# Minibinder variants against a DRBM domain-containing protein

The target was a DRBM domain-containing protein from Bilateria.

Target sequence: MDIKGALYSVLGKRKFGAPNYDVREERRGNRVNFRCELRVGGFDYVGFGNSKNKKDAQTNAARDFGTYLIREGKINASELPPLGMNGRRCGQWNMEI

Starting binder sequence: SSSPEAKAQLAAIKAQIEKLVKEGKLSEDDATAMRWRLEGYHKNNSPKEFTAVHKKFTEAANKGDVAAQKSIVMHL

Computed backbone of the complex, before any changes:
């Protein structure tokens, strides 16, 4: 399962804005790292990821943004593959609207 | 752009996606996801890398292979 693809399906289905990835190379000696910032129109949050390759940096940024969407109640956790803990202490059943 | 050729290639792939949607061979949701992947790849990769994608996509389109056209883009 591709978290990036699942996020895009959600963005399209929910009529959220287009994703905008900004990938930048960071070089320290012989080591190369890529930093990715993911912005979606209508949201102030910037998804962040880094990795040794561009594709994984984007995947990590998509995972971070997906976690934000679930944490803020913009989507249901079932709409994305497992992303790890999303910051809910009591689960969604205990949260007031 | 730094590469008018890559920009033209991007437009050509987008036009083919739109054609597949109009023909009922590709859903609007899939088309939207594909365009987003293409735009991100074009922005964050070299024109040479994009030309390789365009070549693969065009070969699939010439064969009428819709599944291959989708798969090539959805792995970007």
């Amino acid at each position: 399962m591709d978290i990036k693809g699942a996020l895009y399906s959600v963005l399209g289905k929910r009529k959220f804005g287009a994703p905008n990835y900004d990938v930048r190379e960071e070089r320290r000696g012989n080591r190369v790292n890529f930093r990715c910032e993911l912005r979606v129109g209508g949201f102030d949050y910037v998804g962040f990821g880094n990795s040794k390759n561009k594709k994984d940096a984007q995947t990590n940024a998509a995972r971070d943004f997906g976690t934000y969407l679930i944490r803020e109640g913009k989507i249901n956790a079932s709409e994305l593959p497992p992303l790890g803990m999303n910051g809910r202490r009591c689960g969604q059943w205990n949260m007031e609207i | 752009s730094s590469s008018p050729e890559a920009k033209a290639q991007l437009a050509a792939i987008k036009a083919q996606i739109e054609k597949l949607v109009k023909e009922g061979k590709l859903s609007e949701d899939d088309a939207t996801a594909m365009r987003w992947r293409l735009e991100g790849y074009h922005k964050n990769n070299s024109p040479k890398e994009f030309t390789a994608v365009h070549k693969k996509f065009t070969e699939a389109a010439n064969k009428g292979d819709v599944a291959a056209q989708k798969s090539i883009v959805m792995h970007l």

All structures and all effects on binding described here came from computation, not from experiment.

Step 1. The binder received Asn44→Phe/Asn45→Asp. Asn44, on its second helix, had hydrogen-bonded to the backbone of target Tyr21 and Val23, rested against Val23, and bonded through its own backbone to target Lys54. Asn45, in a loop, had only grazed Lys54. Against the starting design, the variant lost heavily on predicted affinity. No reliable bound structure emerged. Phenylalanine cannot hydrogen-bond to a strand's backbone, a plausible cause, though the two swaps were not separated.

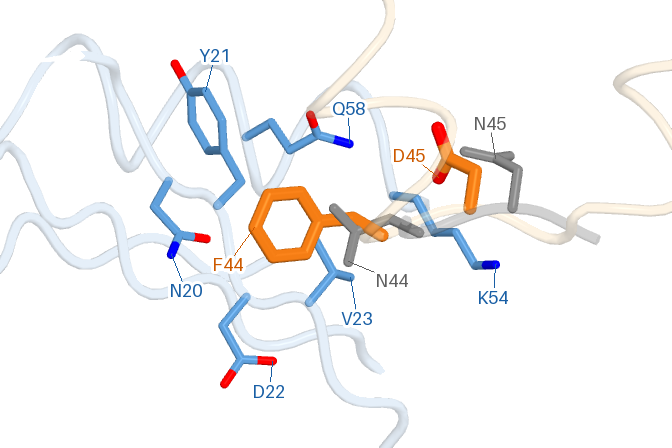
Asn44→Phe/Asn45→Asp overlaid on the earlier pose near target Tyr21, Val23 and Lys54, with old side chains gray, new ones orange and target residues blue. Dashes in these pictures mark polar contacts in a single prediction; a bond that most other predictions lack is treated as absent in the text.

Step 2. The swaps were Trp36→Ser/Asn44→Trp. Binder Trp36 had lain against target Tyr8, Leu11, Gly12, Ala18 and Pro19, while Asn44 held the target strand. With these changes, the modelled interaction was badly undermined. The complex could not be placed with confidence. Serine probably left the nonpolar patch uncovered, and tryptophan put bulk where a small amide had fitted.

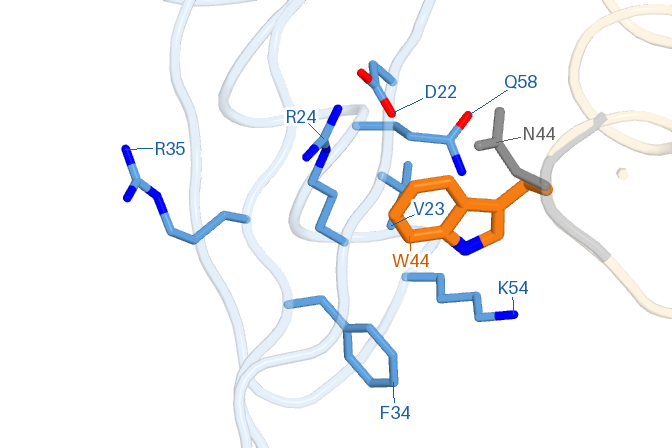
Asn44→Trp overlaid on the earlier pose, near target Asp22, Val23 and Lys54.

Step 3. Asn45→Gln/Leu76→Arg altered two binder loop residues. Asn45 had brushed target Lys54, and Leu76 had brushed target Lys4 and Lys55. When these swaps were made, predicted binding went sharply down, leaving no dependable pose. Such slight contacts did not explain the loss, although an arginine near those lysines might have been repelled.

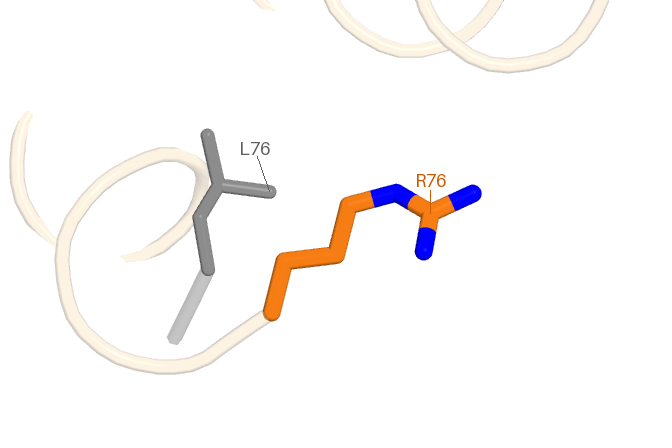
Leu76→Arg overlaid on the earlier pose, with no target residue near enough to draw.

Step 4. Next came Trp36→Met/Arg37→Lys. Binder Trp36 had covered the nonpolar patch. Arg37 had formed a salt bridge with target Asp2 and leaned on target Tyr8, but also sat near the like charge of target Lys4. Compared with the starting design, the variant fell far behind on computed affinity. Its placement was uncertain. Both swaps kept the general chemistry, so shape may have mattered: methionine lacks tryptophan's broad, flat face.

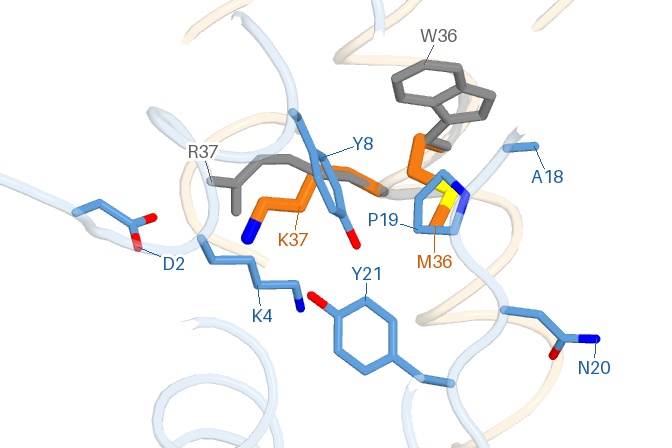
Trp36→Met/Arg37→Lys overlaid on the earlier pose, near target Asp2, Lys4, Tyr8 and Pro19.

Step 5. In Arg37→Ser/Lys43→Phe, the binder gave up the arginine that had met target Asp2 and Tyr8, and the lysine that had hydrogen-bonded to target Asn20 and the backbone of Tyr21. The predicted interaction was severely weakened, and no trustworthy complex was found. Phenylalanine could not supply the lysine's bonds, and serine was probably too short to cover Tyr8.

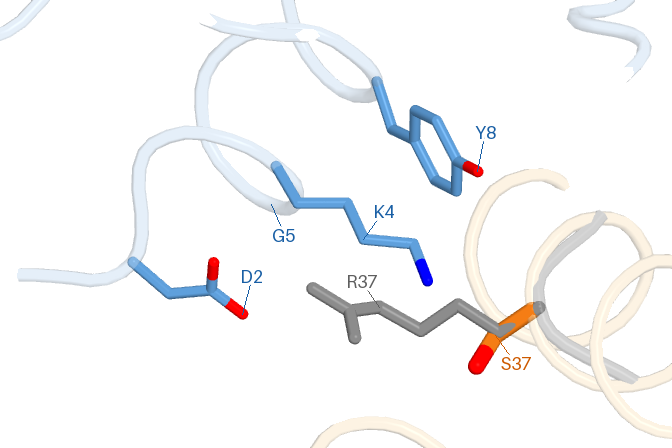
Arg37→Ser overlaid on the earlier pose, near target Asp2, Lys4 and Tyr8.

Step 6. Asn44→Ser/Asn45→Ile replaced the binder's link to the backbone of target Tyr21 and Val23, along with its neighbor at the edge of target Lys54. With the pair in place, expected binding dropped steeply. The bound arrangement was unresolved. Serine is polar, but it may have lacked the reach and the paired donor and acceptor of an amide.

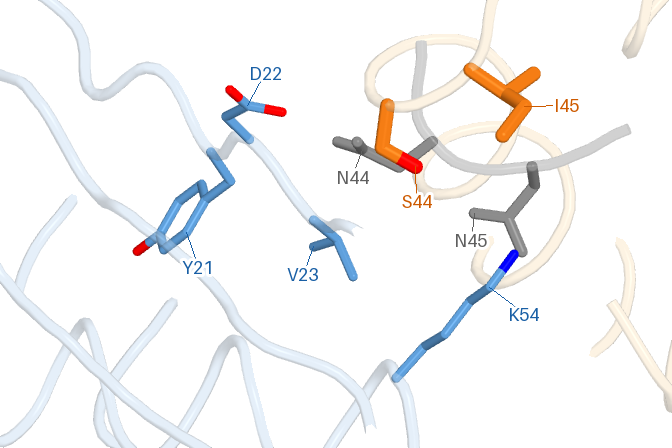
Asn44→Ser/Asn45→Ile near target Tyr21, Asp22, Val23 and Lys54.

Step 7. The binder was given Trp36→Phe/Arg37→Leu. Both old residues had touched target Tyr8, with Trp36 extending to Leu11 and Pro19 and Arg37 pairing with Asp2. Against the starting design, this variant lost by a wide margin on predicted affinity. It had no convincing pose. A smaller aromatic ring may not have filled the patch, or leucine may have suited the charged surroundings poorly.

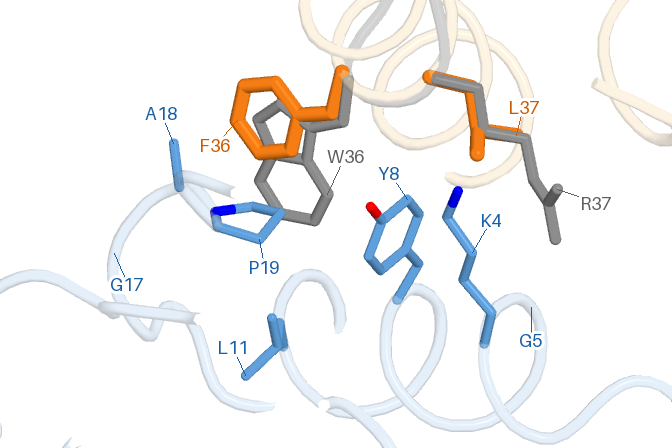
Trp36→Phe/Arg37→Leu overlaid on the earlier pose, near target Lys4, Tyr8, Leu11 and Pro19.

Step 8. Trp36→Asn/Met74→Tyr changed the binder's cover for the patch around target Tyr8 and Leu11, plus a fourth-helix residue with no lasting target contact. Owing to these swaps, the computed interaction was greatly undermined. No clear binding mode remained. Replacing a large nonpolar ring with a small polar group was the likelier cause, though Tyr74 could have contributed.

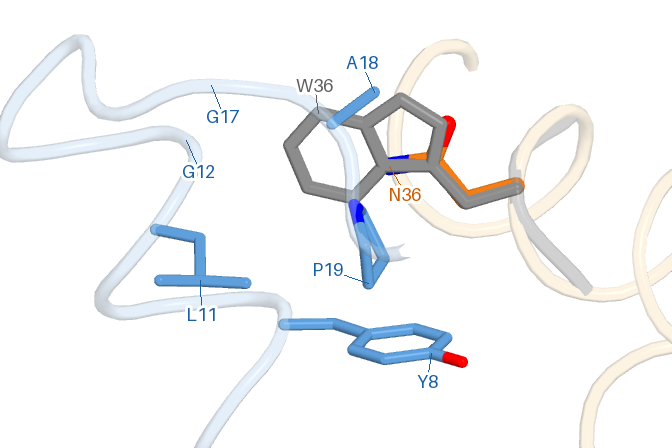
Trp36→Asn overlaid on the earlier pose, near target Tyr8, Leu11, Gly12 and Pro19.

Step 9. The swaps Lys43→Glu/Asn44→Leu involved the binder residues that had hydrogen-bonded along target Asn20, Tyr21 and Val23. Once they were made, predicted binding went far down, with no credible complex. Glutamate cannot donate to a backbone carbonyl, and leucine has about asparagine's size without its polarity, so the strand probably lost its partners.

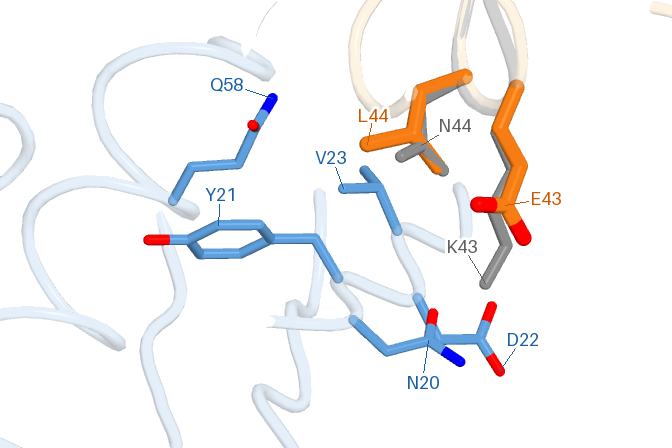
Lys43→Glu/Asn44→Leu overlaid on the earlier pose, near target Asn20, Tyr21, Asp22 and Val23.

Step 10. This step made Ala33→Tyr/Asn44→Arg. Binder Ala33 had just reached target Tyr8, and Asn44 had bonded to the backbone of target Tyr21 and Val23. The variant trailed the starting design badly on modelled affinity. Its position on the target was unsettled. Arginine can donate hydrogen bonds but may have been too long here, and tyrosine may have crowded Tyr8.

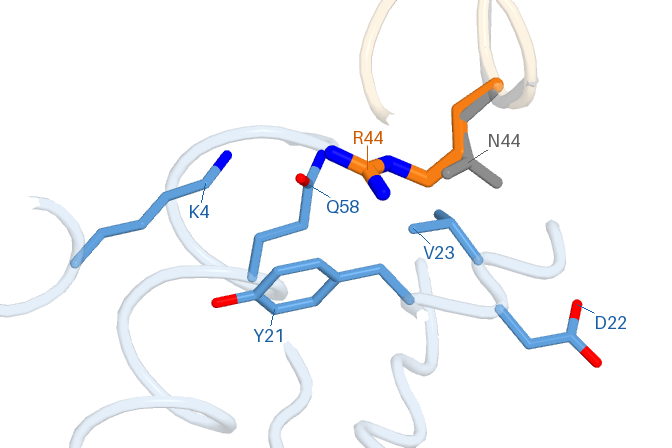
Asn44→Arg overlaid on the earlier pose, near target Tyr21, Asp22, Val23 and Gln58.

Step 11. Trp36→Arg/Arg37→Tyr exchanged the binder residues that had faced the target's nonpolar patch and its Asp2 and Tyr8. The predicted interaction was deeply undermined, and no pose could be trusted. A charge over target Leu11 and Pro19 was probably unfavorable, and an aromatic ring one position along evidently did not make up for the tryptophan.

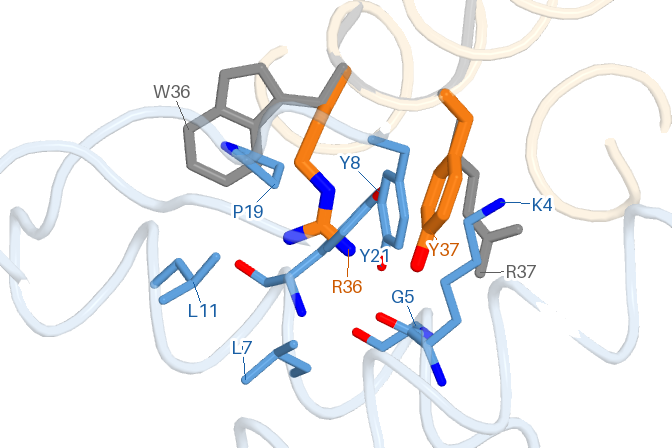
Trp36→Arg/Arg37→Tyr overlaid on the earlier pose, near target Lys4, Tyr8, Leu11 and Pro19.

Step 12. His42→Leu/Ser71→Ala fell on the binder's second and fourth helices, where neither old residue had kept contact with the target. With these swaps, computed binding went down sharply. No reliable complex was obtained. The contacts offered no explanation, though an effect on the binder's own helix packing was possible.

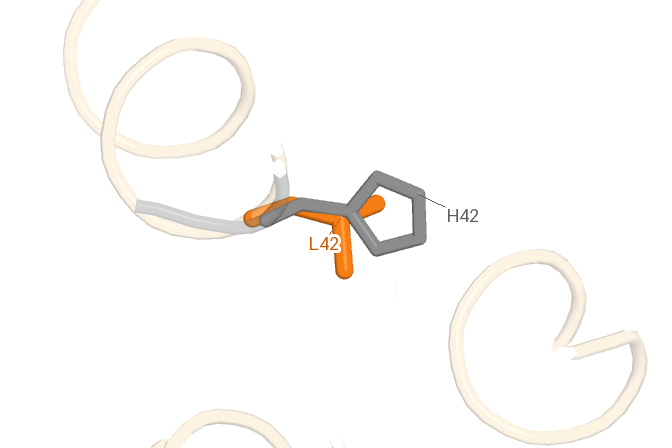
His42→Leu, with no target residue near enough to draw.

Step 13. The swaps were Gly40→Asn/Asn62→Glu, on the binder's second and third helices. Neither old residue had touched the target consistently. Against the starting design, the variant won by a large margin on predicted affinity and became the best design so far. Asn40 hydrogen-bonded to the backbone of target Pro19 and Tyr21 and rested against Tyr21, while Glu62 stayed out of contact. The new amide probably drove the gain by filling the gap between binder Trp36 and Lys43, although it was not tested alone. Both swaps were carried forward.

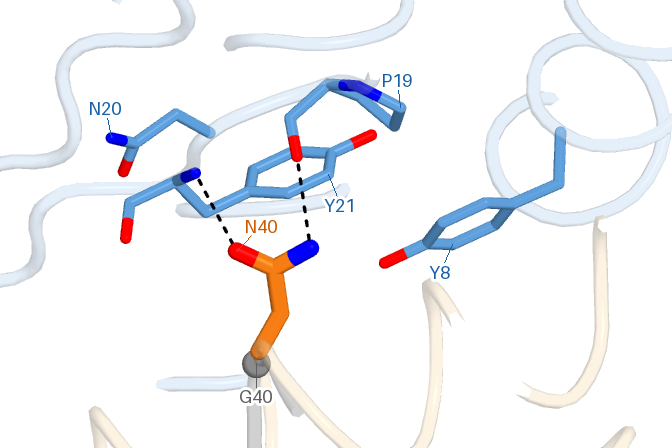
Gly40→Asn near target Tyr8, Pro19, Asn20 and Tyr21.

Step 14. Lys14→Leu/Glu59→Lys changed residues on the binder's first and third helices that had no regular target contact. The modelled interaction was essentially undisturbed relative to the best design so far. The new side chains also stayed clear of the target, which probably explained the tie. Binder Asn40 picked up a hydrogen bond to target Tyr8 without evident benefit, and the swaps were not kept.

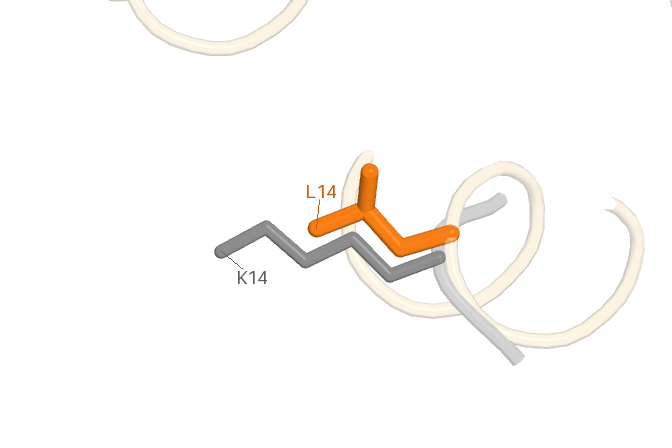
Lys14→Leu, with no target residue near enough to draw.

Step 15. The binder received Asp29→Glu/Arg37→Glu. In the best design so far, Asp29 had grazed target Lys13, and Arg37 had only leaned on target Tyr8, no longer bridging to Asp2. When these swaps were made, predicted binding went up, and both were carried forward. Glu29 hydrogen-bonded to target Ser9. Glu37 formed a salt bridge with target Lys4 and both hydrogen-bonded to and lay against Tyr8. Elsewhere, binder Met74 settled on Tyr8, and Leu76 lost a backbone hydrogen bond to Lys4. A negative charge beside Lys4 and a longer reach toward Ser9 could each have helped.

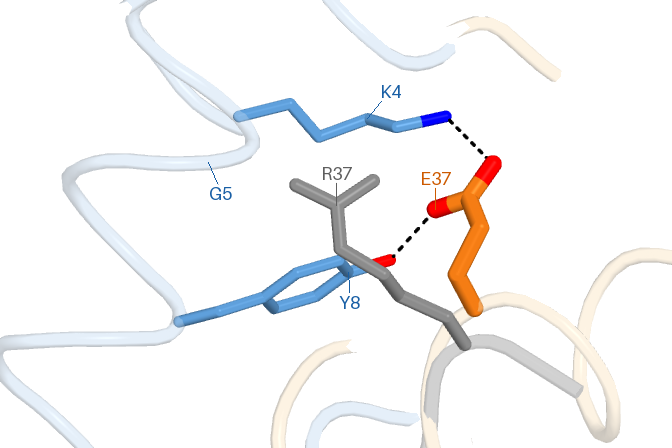
Arg37→Glu near target Lys4, Gly5 and Tyr8.

Step 16. Next came Glu18→Asp/Asn40→Asp. Binder Glu18 had made no sustained contact, while Asn40 had bonded to the backbone of target Pro19 and Tyr21. Against the best design so far, the variant lost heavily on computed affinity. Asp40 still touched Tyr21 and gained a salt bridge with target Lys4 and a hydrogen bond to Gln58, but the backbone bonds vanished. Binder Glu29, Glu37 and Asn44 also lost their hydrogen bonds to target Ser9, Tyr8 and Val23, respectively. Aspartate lacks the amide's donor, and its new contacts apparently did not compensate.

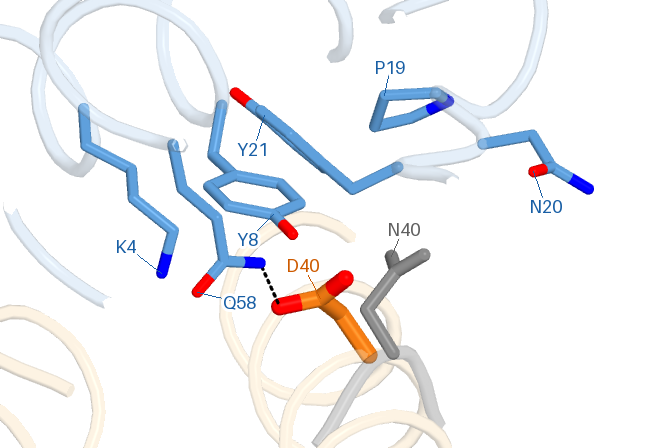
Asn40→Asp near target Lys4, Pro19, Tyr21 and Gln58.

Step 17. In Ala33→Pro/Asn45→Arg, binder Ala33 had been resting on target Tyr8, and Asn45 had skimmed target Lys54. The predicted interaction was about as strong as in the best design so far, and the swaps were not kept. Pro33 touched target Tyr8 and Ser9, and Arg45 lay along Lys54. Binder Asn40 gained a hydrogen bond to Tyr8 and Trp36 reached target Gly17, but Glu29 and Glu37 lost their hydrogen bonds to Ser9 and Tyr8. The gains and losses seemed to cancel.

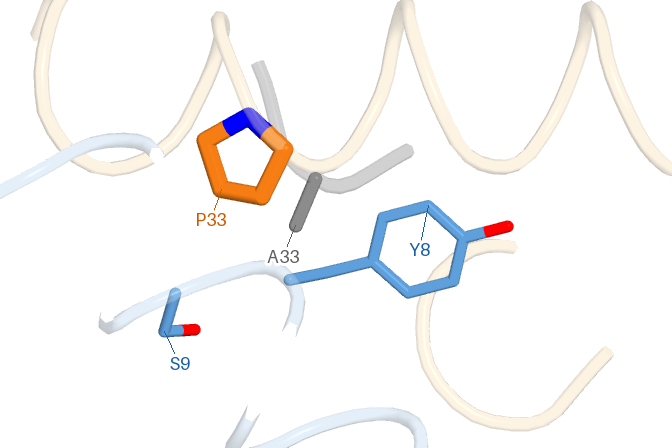
Ala33→Pro near target Tyr8 and Ser9.

Step 18. Lys43→Arg/Asn44→Asp replaced the binder residues bonded to target Asn20 and the backbone of Tyr21 and Val23. With these swaps, expected binding fell far below that of the best design so far. No dependable pose was found. Aspartate kept asparagine's shape but removed its donor and added a charge, and arginine may have been too bulky. Either could have disrupted the strand contacts.

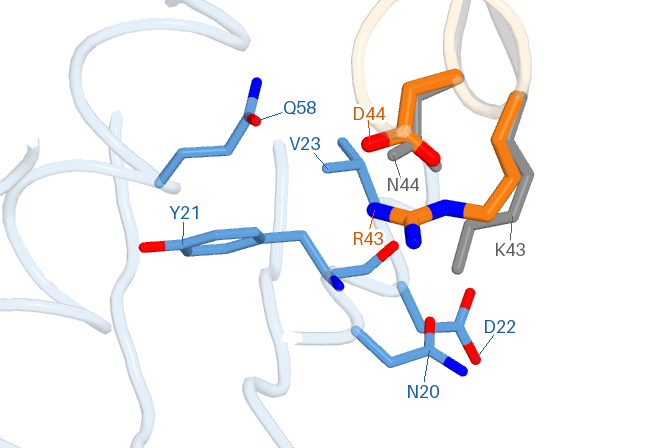
Lys43→Arg/Asn44→Asp overlaid on the earlier pose, near target Asn20, Tyr21, Asp22 and Val23.

Step 19. The swaps were Asn40→Thr/Glu49→Gln. Binder Asn40 had held the backbone of target Pro19 and Tyr21, and Glu49, on the third helix, had lightly met target Lys54. Against the best design so far, the variant lost badly on predicted affinity. Its binding mode was uncertain. Threonine's short, branched side chain probably could not reproduce the amide's bonds, though losing a negative charge near Lys54 may also have mattered.

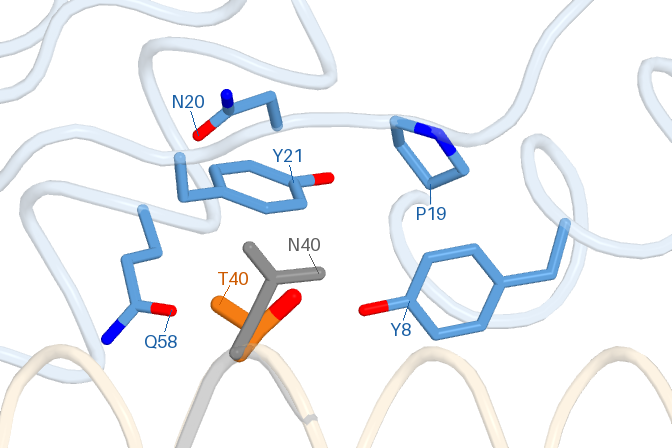
Asn40→Thr overlaid on the earlier pose, near target Tyr8, Pro19, Asn20 and Tyr21.

The best design overall came from step 15 and carried Asp29→Glu/Arg37→Glu/Gly40→Asn/Asn62→Glu. Its predicted binding was far better than the starting design's, and its interface was modelled with confidence.

Final binder sequence: SSSPEAKAQLAAIKAQIEKLVKEGKLSEEDATAMRWELENYHKNNSPKEFTAVHKKFTEAAEKGDVAAQKSIVMHL

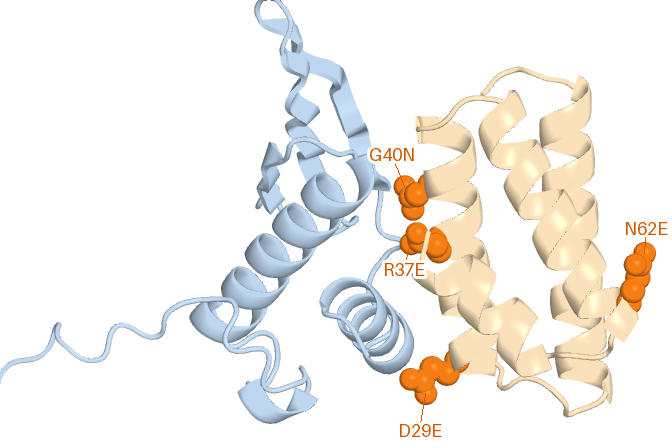
The whole final complex, with the target pale blue, the binder pale orange and the side chains that differ from the start as orange spheres.

The predictions favored a binder whose second helix served two neighboring surfaces of the target. On the helical side, they favored tryptophan at binder position 36, over target Tyr8, Leu11, Gly12, Ala18 and Pro19. Glutamate suited position 37, facing target Lys4 and Tyr8, and position 29, reaching target Ser9. Binder Ala33 and Met74 added nonpolar contact with Tyr8. Along the target's strand, they favored asparagines at binder positions 40 and 44 and lysine at 43, hydrogen-bonding to target Asn20 and the backbone of Pro19, Tyr21 and Val23. The backbones of binder Asn44 and His75 bonded to target Lys54 and Lys55.

Because swaps always came in pairs, these preferences remained inferences. Still, every variant that replaced binder Trp36, Lys43, Asn44 or the new Asn40 was predicted to bind far worse, even with similar side chains. The predictions therefore argued against shrinking the tryptophan, against trading a backbone-binding amide for an acid even when it gained a salt bridge, and against assuming that residues with little target contact were free to change.